# Exploring a minibinder interface on S-(hydroxymethyl)glutathione synthase

The surface covered by this binder combines a short helix, several strands, a serine-proline-glycine loop and a charged stretch near the end of the chain. It belongs to S-(hydroxymethyl)glutathione synthase from Pseudoroseomonas cervicalis, and the design facing it was a helical minibinder of 94 residues. Every structure and binding verdict here came from computation, with no experimental measurement behind it.

Target sequence: MLTGGCHCGAIRYRAEGRPSHPTLCHCTDCRRSSGAPVVAWFTVATKGFHLLRGAMRYYESSPGVQRGFCDACGCSLSWGQRDGAEIDIATASLDAPEAVPPQDHTWFGSRLPWMQPGDALPRHARERGKGLAE

Starting binder: GRENLSPRQQRRLLRRLYREFYRQALRAGYSPEMARRKRRQMRRQVDYAYRKYGSTPRQQRIIRRQFRRGAKRFLDNGHDGQMAAALRRALRAQ

Folding the sequences together gives this model.
Amino acid sequence: MLTGGCHCGAIRYRAEGRPSHPTLCHCTDCRRSSGAPVVAWFTVATKGFHLLRGAMRYYESSPGVQRGFCDACGCSLSWGQRDGAEIDIATASLDAPEAVPPQDHTWFGSRLPWMQPGDALPRHARERGKGLAE
Amino acid sequence: GRENLSPRQQRRLLRRLYREFYRQALRAGYSPEMARRKRRQMRRQVDYAYRKYGSTPRQQRIIRRQFRRGAKRFLDNGHDGQMAAALRRALRAQ
Repeated sequence: MLTGGCHCGAIRYRAEGRPSHPTLCHCTDCRRSSGAPVVAWFTVATKGFHLLRGAMRYYESSPGVQRGFCDACGCSLSWGQRDGAEIDIATASLDAPEAVPPQDHTWFGSRLPWMQPGDALPRHARERGKGLAE
Repeated sequence: GRENLSPRQQRRLLRRLYREFYRQALRAGYSPEMARRKRRQMRRQVDYAYRKYGSTPRQQRIIRRQFRRGAKRFLDNGHDGQMAAALRRALRAQ
């Protein structure tokens, strides 16, 4: 069981079930949405995600795609399909983010050139899978 | 374009859009499995856009055009394609 929330405490959550697909995403959408050069995400089933306090405000970044955030402090918290079976949660919003380390880099082909990771994790040029790697 | 396309004609135009996108994904270096996954992602977004923004044949044509124009960005630089703002702008200009 994992817990977390936004910067100001207005939103608190619990994430149950096995987290999957932890990644460092370098894509331009994630960078522009968060204002960060890279965003760490992990995935849980939507039915395992529970708000304990507050409610997320959602930005529709593409049709049927929503990015959840705290409208009091601006903290970016989630990404997913509206009514989707899975939800991605910002790893850095966990109370103990070290419990869910990323297992790869996704969209590495969109990486900012001054972001040079020092790890040996797999680097996928685009999304995870049989796509190109650097 | 045609204003009052039948449901069968609309499905045919969408199949062409998704086929063209799939081929574009392959040319961009996606494996067939990944290209099929991206096509499903685009289809979900187009279906949603039709429901939310596409009550007329003209609006549906605009939606198809915007997804065709945004296909490279969807494949190369974006996790979700950033299509909502582009669609809102294109639909307001009509």

At each step, a script mutated the template, meaning the best design so far, and the variant was compared with it. All mutations were in the binder.

## Step 1: Leu87→Ala

Leu87→Ala was predicted to destabilize the complex severely. The leucine, in helix 4, had packed against target Pro63, and the alanine variant could not be placed reliably. A methyl group was probably too short to cover the nonpolar proline ring.

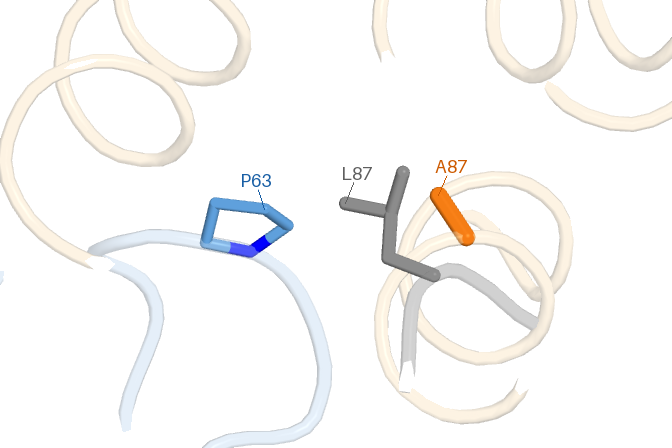
Leu87→Ala laid onto the template's pose near target Pro63, with the old side chain gray, the new one orange and target residues blue. Here and below, any dashes link polar atoms that lie close in one sampled model; the text goes by what most predictions agree on, which may be fewer bonds.

## Step 2: Tyr30→Trp

The calculation strongly disfavored Tyr30→Trp. From the loop after helix 1, the tyrosine had rested against target Arg126. Tryptophan left the binding mode uncertain, perhaps because its larger ring did not fit the same space.

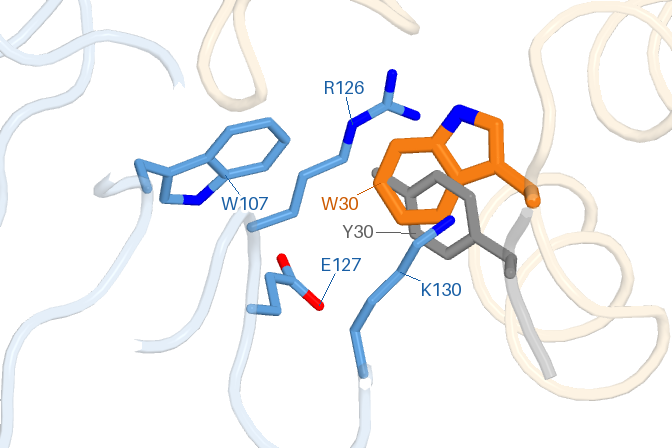
Tyr30→Trp with target Trp107, Arg126, Glu127 and Lys130.

## Step 3: Gln45→Val

Gln45→Val was expected to hurt. In helix 2, the glutamine had touched target Pro63 and Val65, whereas valine reached only the proline. Backbone hydrogen bonds from binder Leu75 to target Arg126 and from binder Asn77 to target Thr28 also disappeared, suggesting that the shorter side chain changed how the binder sat.

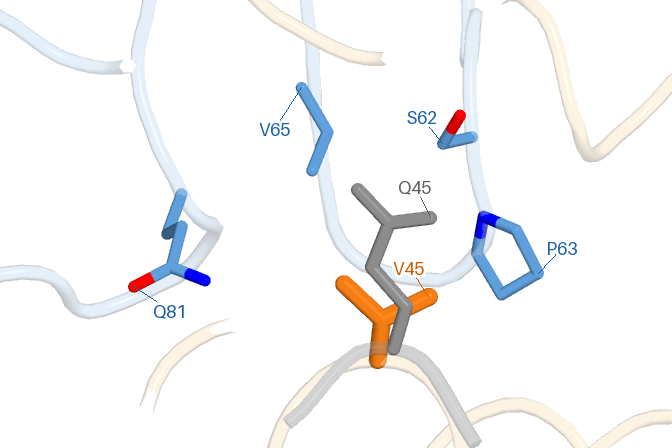
Gln45→Val with target Ser62, Pro63, Val65 and Gln81.

## Step 4: Tyr30→Asp + Gln45→Asn

Together, Tyr30→Asp + Gln45→Asn were heavily disfavored. No dependable pose emerged. The pair removed the ring lying against target Arg126 and shortened the side chain beside target Pro63 and Val65, so either mutation could have been responsible.

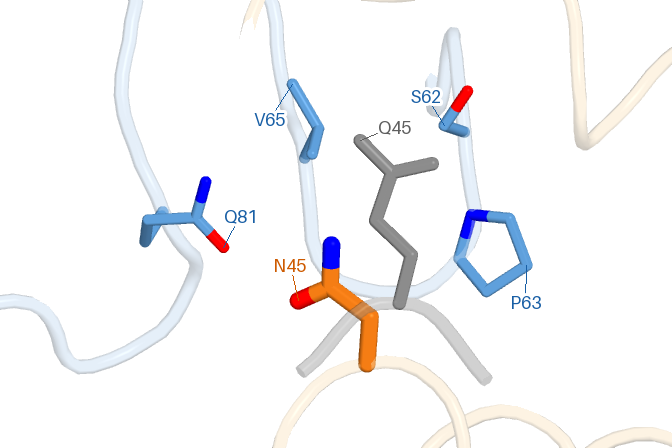
Gln45→Asn with target Ser62, Pro63, Val65 and Gln81.

## Step 5: Phe67→Ser

With Phe67→Ser, the complex was predicted to be much less stable. This helix 3 phenylalanine had been another partner of target Pro63. The serine variant had no convincing placement, plausibly because a small polar group could not replace that hydrophobic packing.

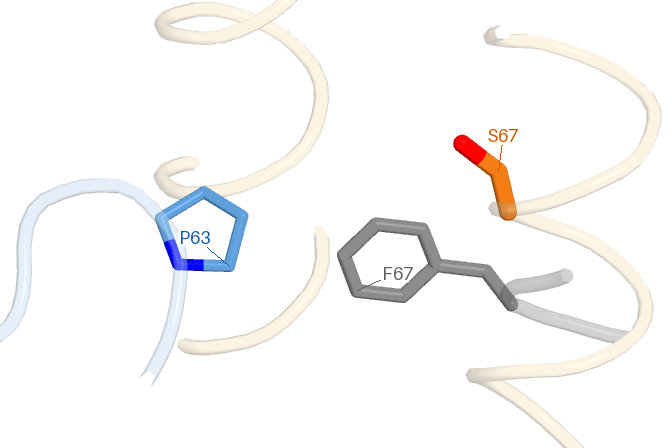
Phe67→Ser laid onto the template's pose near target Pro63.

## Step 6: Asn77→Ser + Asp80→Tyr

Asn77→Ser + Asp80→Tyr was expected to hurt badly. Binder Asn77, in helix 3, had hydrogen-bonded through its backbone to target Thr28. In the following loop, Asp80 had formed a salt bridge with target Arg67 and hydrogen bonds with target Ser61 and Trp79. The variant's pose was unresolved. Losing the carboxylate was a plausible cause, though the pair could not establish that.

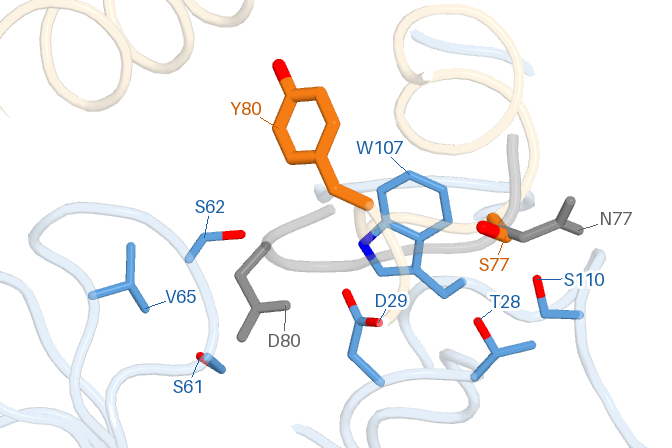
Asn77→Ser + Asp80→Tyr laid onto the template's pose, with target Thr28, Asp29, Ser61, Ser62 and Val65 among the residues drawn.

## Step 7: Arg88→Tyr

The calculation disfavored Arg88→Tyr. The helix 4 arginine had only grazed target Tyr59 and Glu60, and tyrosine made no lasting contact, although binder Ala84 gained packing on target Ser61. These contacts explained little, but a positive charge near the glutamate may have been useful.

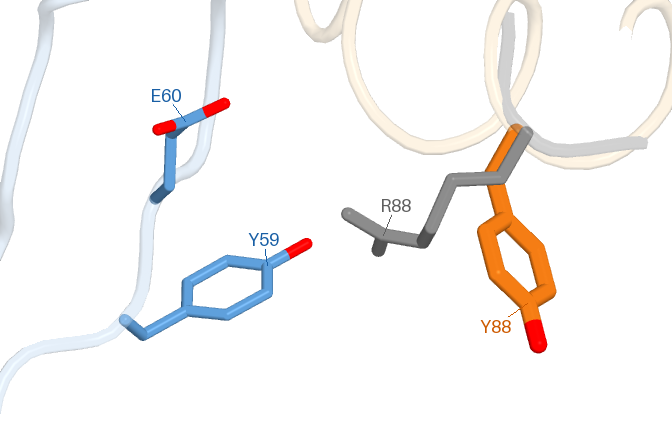
Arg88→Tyr with target Tyr59 and Glu60.

## Step 8: Asp80→Arg

Asp80→Arg was predicted to destabilize the complex greatly. No trustworthy pose remained. The aspartate had lain near the like charge of target Asp29, but it had also paired with target Arg67 and hydrogen-bonded to target Ser61 and Trp79. That network apparently called for a compact acidic group, which neither arginine nor the earlier tyrosine could supply.

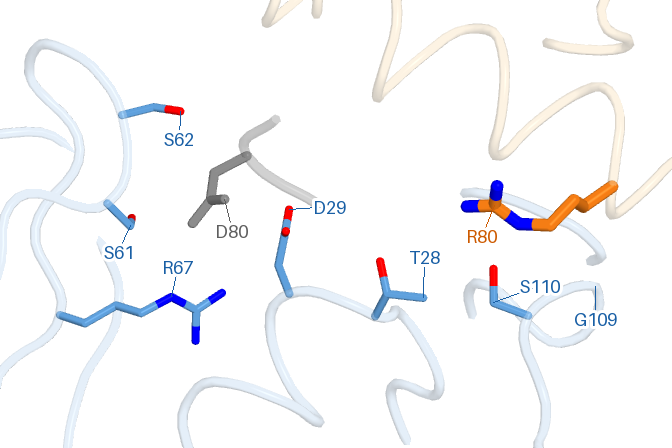
Asp80→Arg laid onto the template's pose, with target Asp29, Ser61, Ser62 and Arg67 among the residues drawn.

## Step 9: His79→Arg

His79→Arg was predicted to stabilize the complex, and the variant became the template. In the loop between helices 3 and 4, histidine had packed on target Cys27 and Trp79. Arginine kept the tryptophan contact, traded target Cys27 for Cys30 and Trp41, and formed a salt bridge with target Asp88. A long side chain with a charged tip seemed to suit this site well enough to offset the nearby positive charge of target Arg67 and some lost backbone bonds from the loop.

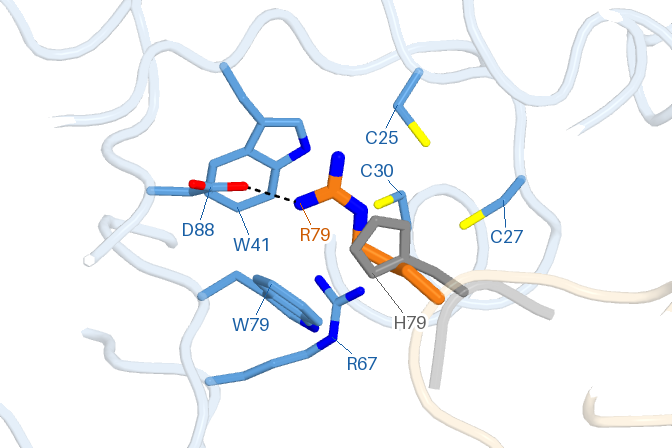
His79→Arg with target Cys25, Cys27, Cys30, Trp41, Arg67, Trp79 and Asp88.

## Step 10: Phe67→Trp

Phe67→Trp was expected to hurt. Tryptophan still packed on target Pro63, but binder Gln45 and Leu87 lost their contact with it. The larger ring probably crowded out its neighbors, and new packing of binder Met34 on target Arg128 and Gly129 did not compensate.

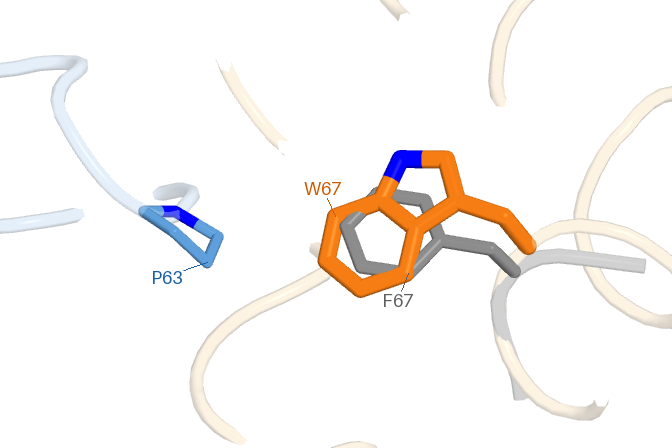
Phe67→Trp beside target Pro63.

## Step 11: Lys52→Arg

Lys52→Arg left predicted stability about the same, so lysine stayed. Either residue formed a salt bridge from helix 2 to target Glu60. Arginine also came close to the like charge of target Arg82, which may have canceled any benefit.

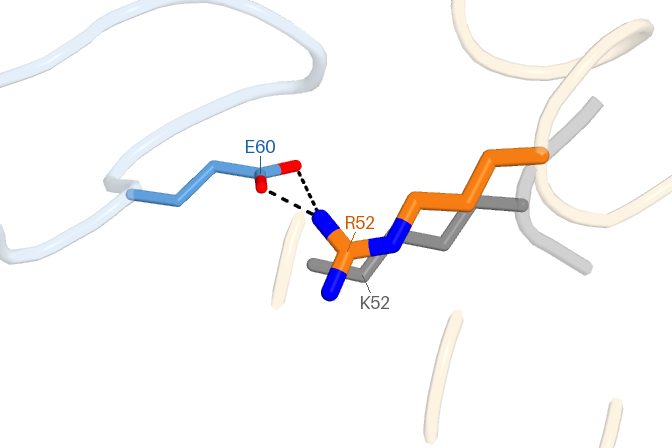
Lys52→Arg beside target Glu60.

## Step 12: Arg79→Trp

Arg79→Trp was strongly disfavored by the calculation. The variant could not be positioned with any certainty. Tryptophan lacked the charge that had paired with target Asp88, and it may have been too broad for a site that had accepted both histidine and arginine.

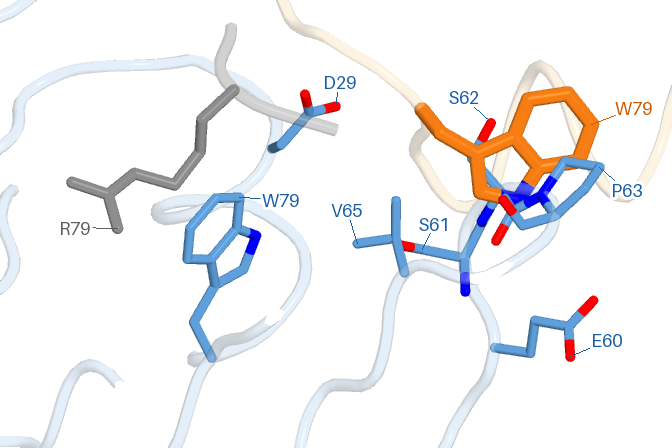
Arg79→Trp laid onto the template's pose, with target Asp29, Ser61, Val65 and Trp79 among the residues drawn.

## Step 13: Tyr48→Ala

Tyr48→Ala was expected to do substantial harm. From helix 2, the tyrosine had covered target Pro63, Gly64 and Arg82. With alanine there was no reliable pose, suggesting that this part of the target needed a sizable side chain against it.

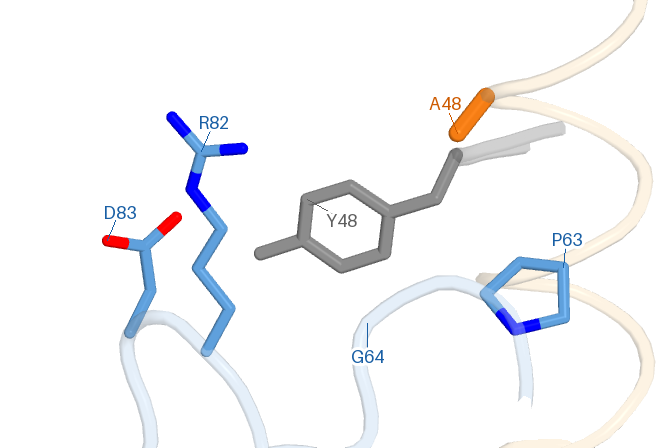
Tyr48→Ala laid onto the template's pose near target Pro63, Gly64, Arg82 and Asp83.

## Step 14: Ala49→Arg + Leu75→Phe

A large loss of stability was predicted for Ala49→Arg + Leu75→Phe. Binder Ala49, in helix 2, had packed on target Pro63, while the backbone of Leu75, in helix 3, had bonded to target Arg126. Neither replacement held a steady contact, and the binder shifted so that its Tyr30 moved from target Arg126 to Pro63. Arginine may have been too big for the alanine's space, but the two effects could not be separated.

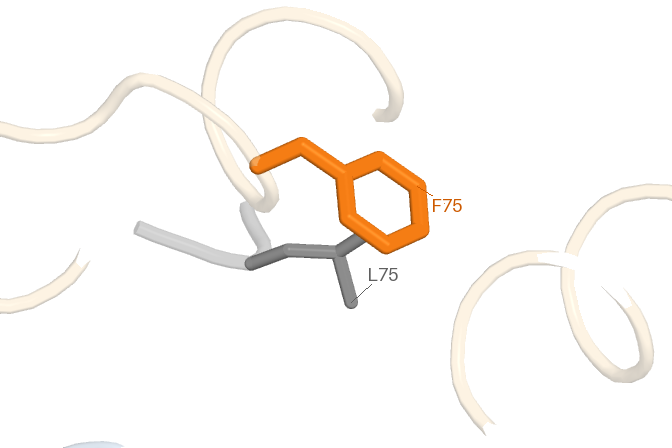
Leu75→Phe, with the old binder laid onto the new pose and no target residue close enough to draw.

## Step 15: Met34→Gln

The calculation favored Met34→Gln, which was carried forward. This helix 2 methionine had simply packed on target Glu127. Glutamine kept that contact, touched target Gly129 and hydrogen-bonded to the Glu127 backbone. An amide of similar length likely suited the polar loop better, even though binder Asp80 lost its backbone bond to target Ser62.

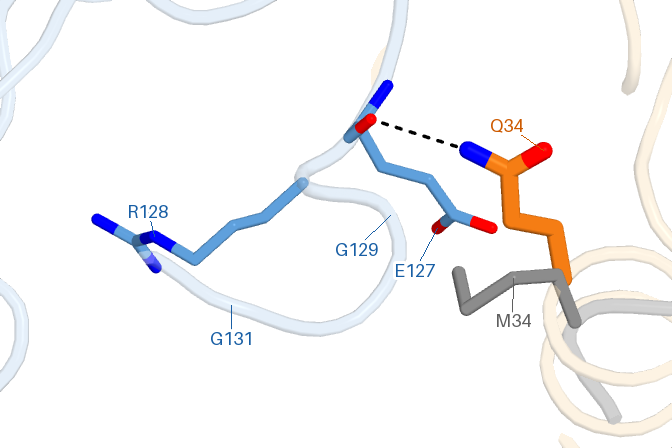
Met34→Gln with target Glu127, Arg128, Gly129 and Gly131.

## Step 16: Met83→Phe

Met83→Phe was expected neither to help nor to hurt appreciably, and was not kept. In helix 4, the methionine's backbone had bonded to target Ser61 and Ser62, whereas phenylalanine only brushed them and target Tyr59. Binder Asp80 and Gly81 gained backbone bonds to target Ser62, while binder Gln45 and Phe67 lost contacts. The gains and losses appeared to balance.

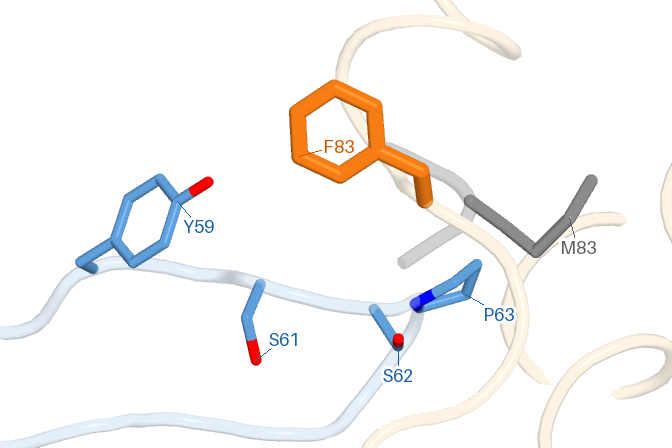
Met83→Phe with target Tyr59, Ser61, Ser62 and Pro63.

## Step 17: Gln82→Asn + Ala84→Gly

Gln82→Asn + Ala84→Gly was predicted to stabilize the complex, and both mutations entered the template. In the binder's loop, Gln82 had made only glancing contacts, whereas asparagine bonded through its backbone to target Ser62. In helix 4, glycine gave up alanine's packing on target Ser61 but kept the backbone-to-backbone bond. Binder Arg88 gained a hydrogen bond to the backbone of target Glu60, while binder Arg79 lost its bond to target Asp29. Smaller residues may have let the chains fit more closely, though neither mutation could be credited alone.

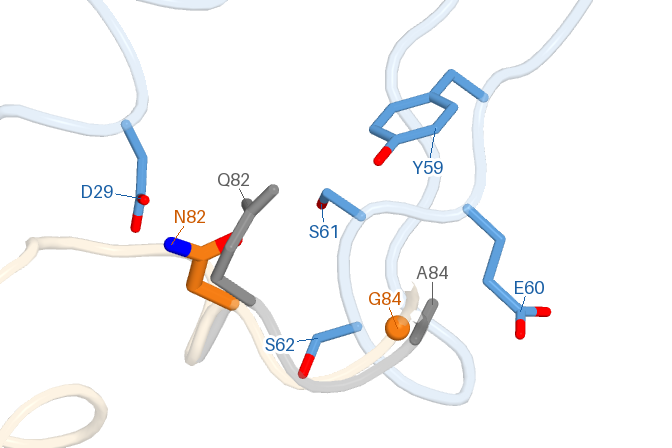
Gln82→Asn + Ala84→Gly with target Asp29, Tyr59, Glu60, Ser61 and Ser62.

## Step 18: Leu87→Phe

Leu87→Phe was expected to hurt considerably. Phenylalanine still packed on target Pro63, but the backbone bond between binder Met83 and target Ser61 vanished. The ring may have pushed helix 4 away from the strand. Given the alanine result, the space seemed to suit a leucine-sized residue.

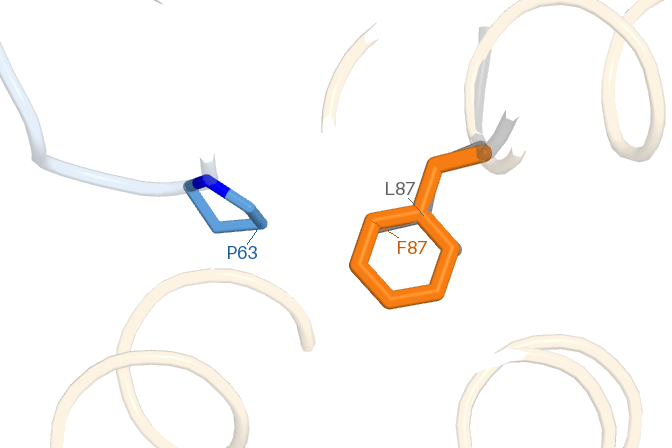
Leu87→Phe beside target Pro63.

## Step 19: Tyr48→Ile

The calculation was essentially indifferent to Tyr48→Ile, so tyrosine remained. Isoleucine still covered target Pro63 and Gly64, although it did not reach target Arg82 and binder Tyr53 lost its hydrogen bond to target Glu60. Compared with alanine, this suggested that hydrophobic bulk mattered more than aromaticity.

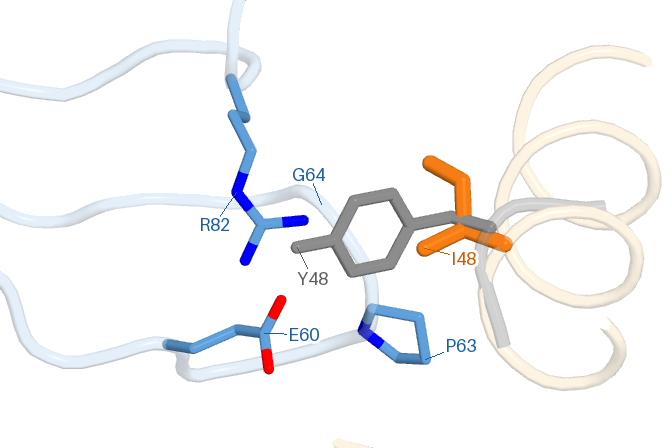
Tyr48→Ile with target Glu60, Pro63, Gly64 and Arg82.

## The resulting design

The best design came from step 17 and carried Met34→Gln + His79→Arg + Gln82→Asn + Ala84→Gly. The calculation strongly favored it over the starting binder, and its interface was predicted with confidence.

Final binder: GRENLSPRQQRRLLRRLYREFYRQALRAGYSPEQARRKRRQMRRQVDYAYRKYGSTPRQQRIIRRQFRRGAKRFLDNGRDGNMGAALRRALRAQ

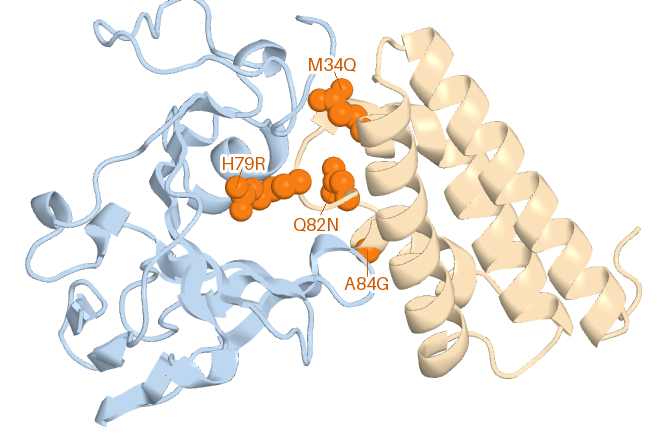
The whole final complex, with the target pale blue, the binder pale orange and side chains that differ from the start as orange spheres.

## What this target wants from a binder

The predictions favored a closely fitted shell around target Pro63, built from binder Gln45, Tyr48, Ala49, Phe67 and Leu87. Position 48 accepted tyrosine or isoleucine, while positions 67 and 87 preferred their original residues to both smaller and larger ones. Glutamine outperformed valine at 45. Keeping position 49 small looked prudent, although it was changed only in a pair.

In the binder's loop, the calculation favored Arg79, reaching past target Trp41 and Trp79 to Asp88, and Asp80, paired with target Arg67. The small Asn82 and Gly84 were favored together where the binder's backbone met target Ser61 and Ser62.

Toward the edges, the predictions favored binder Tyr30 against target Arg126, Gln34 against the backbone of target Glu127, and positive residues at binder positions 52 and 88 near target Glu60. The main things to avoid were stripping or overfilling the shell around the proline, putting tryptophan at binder position 30 or 79, and reversing the charge at binder position 80.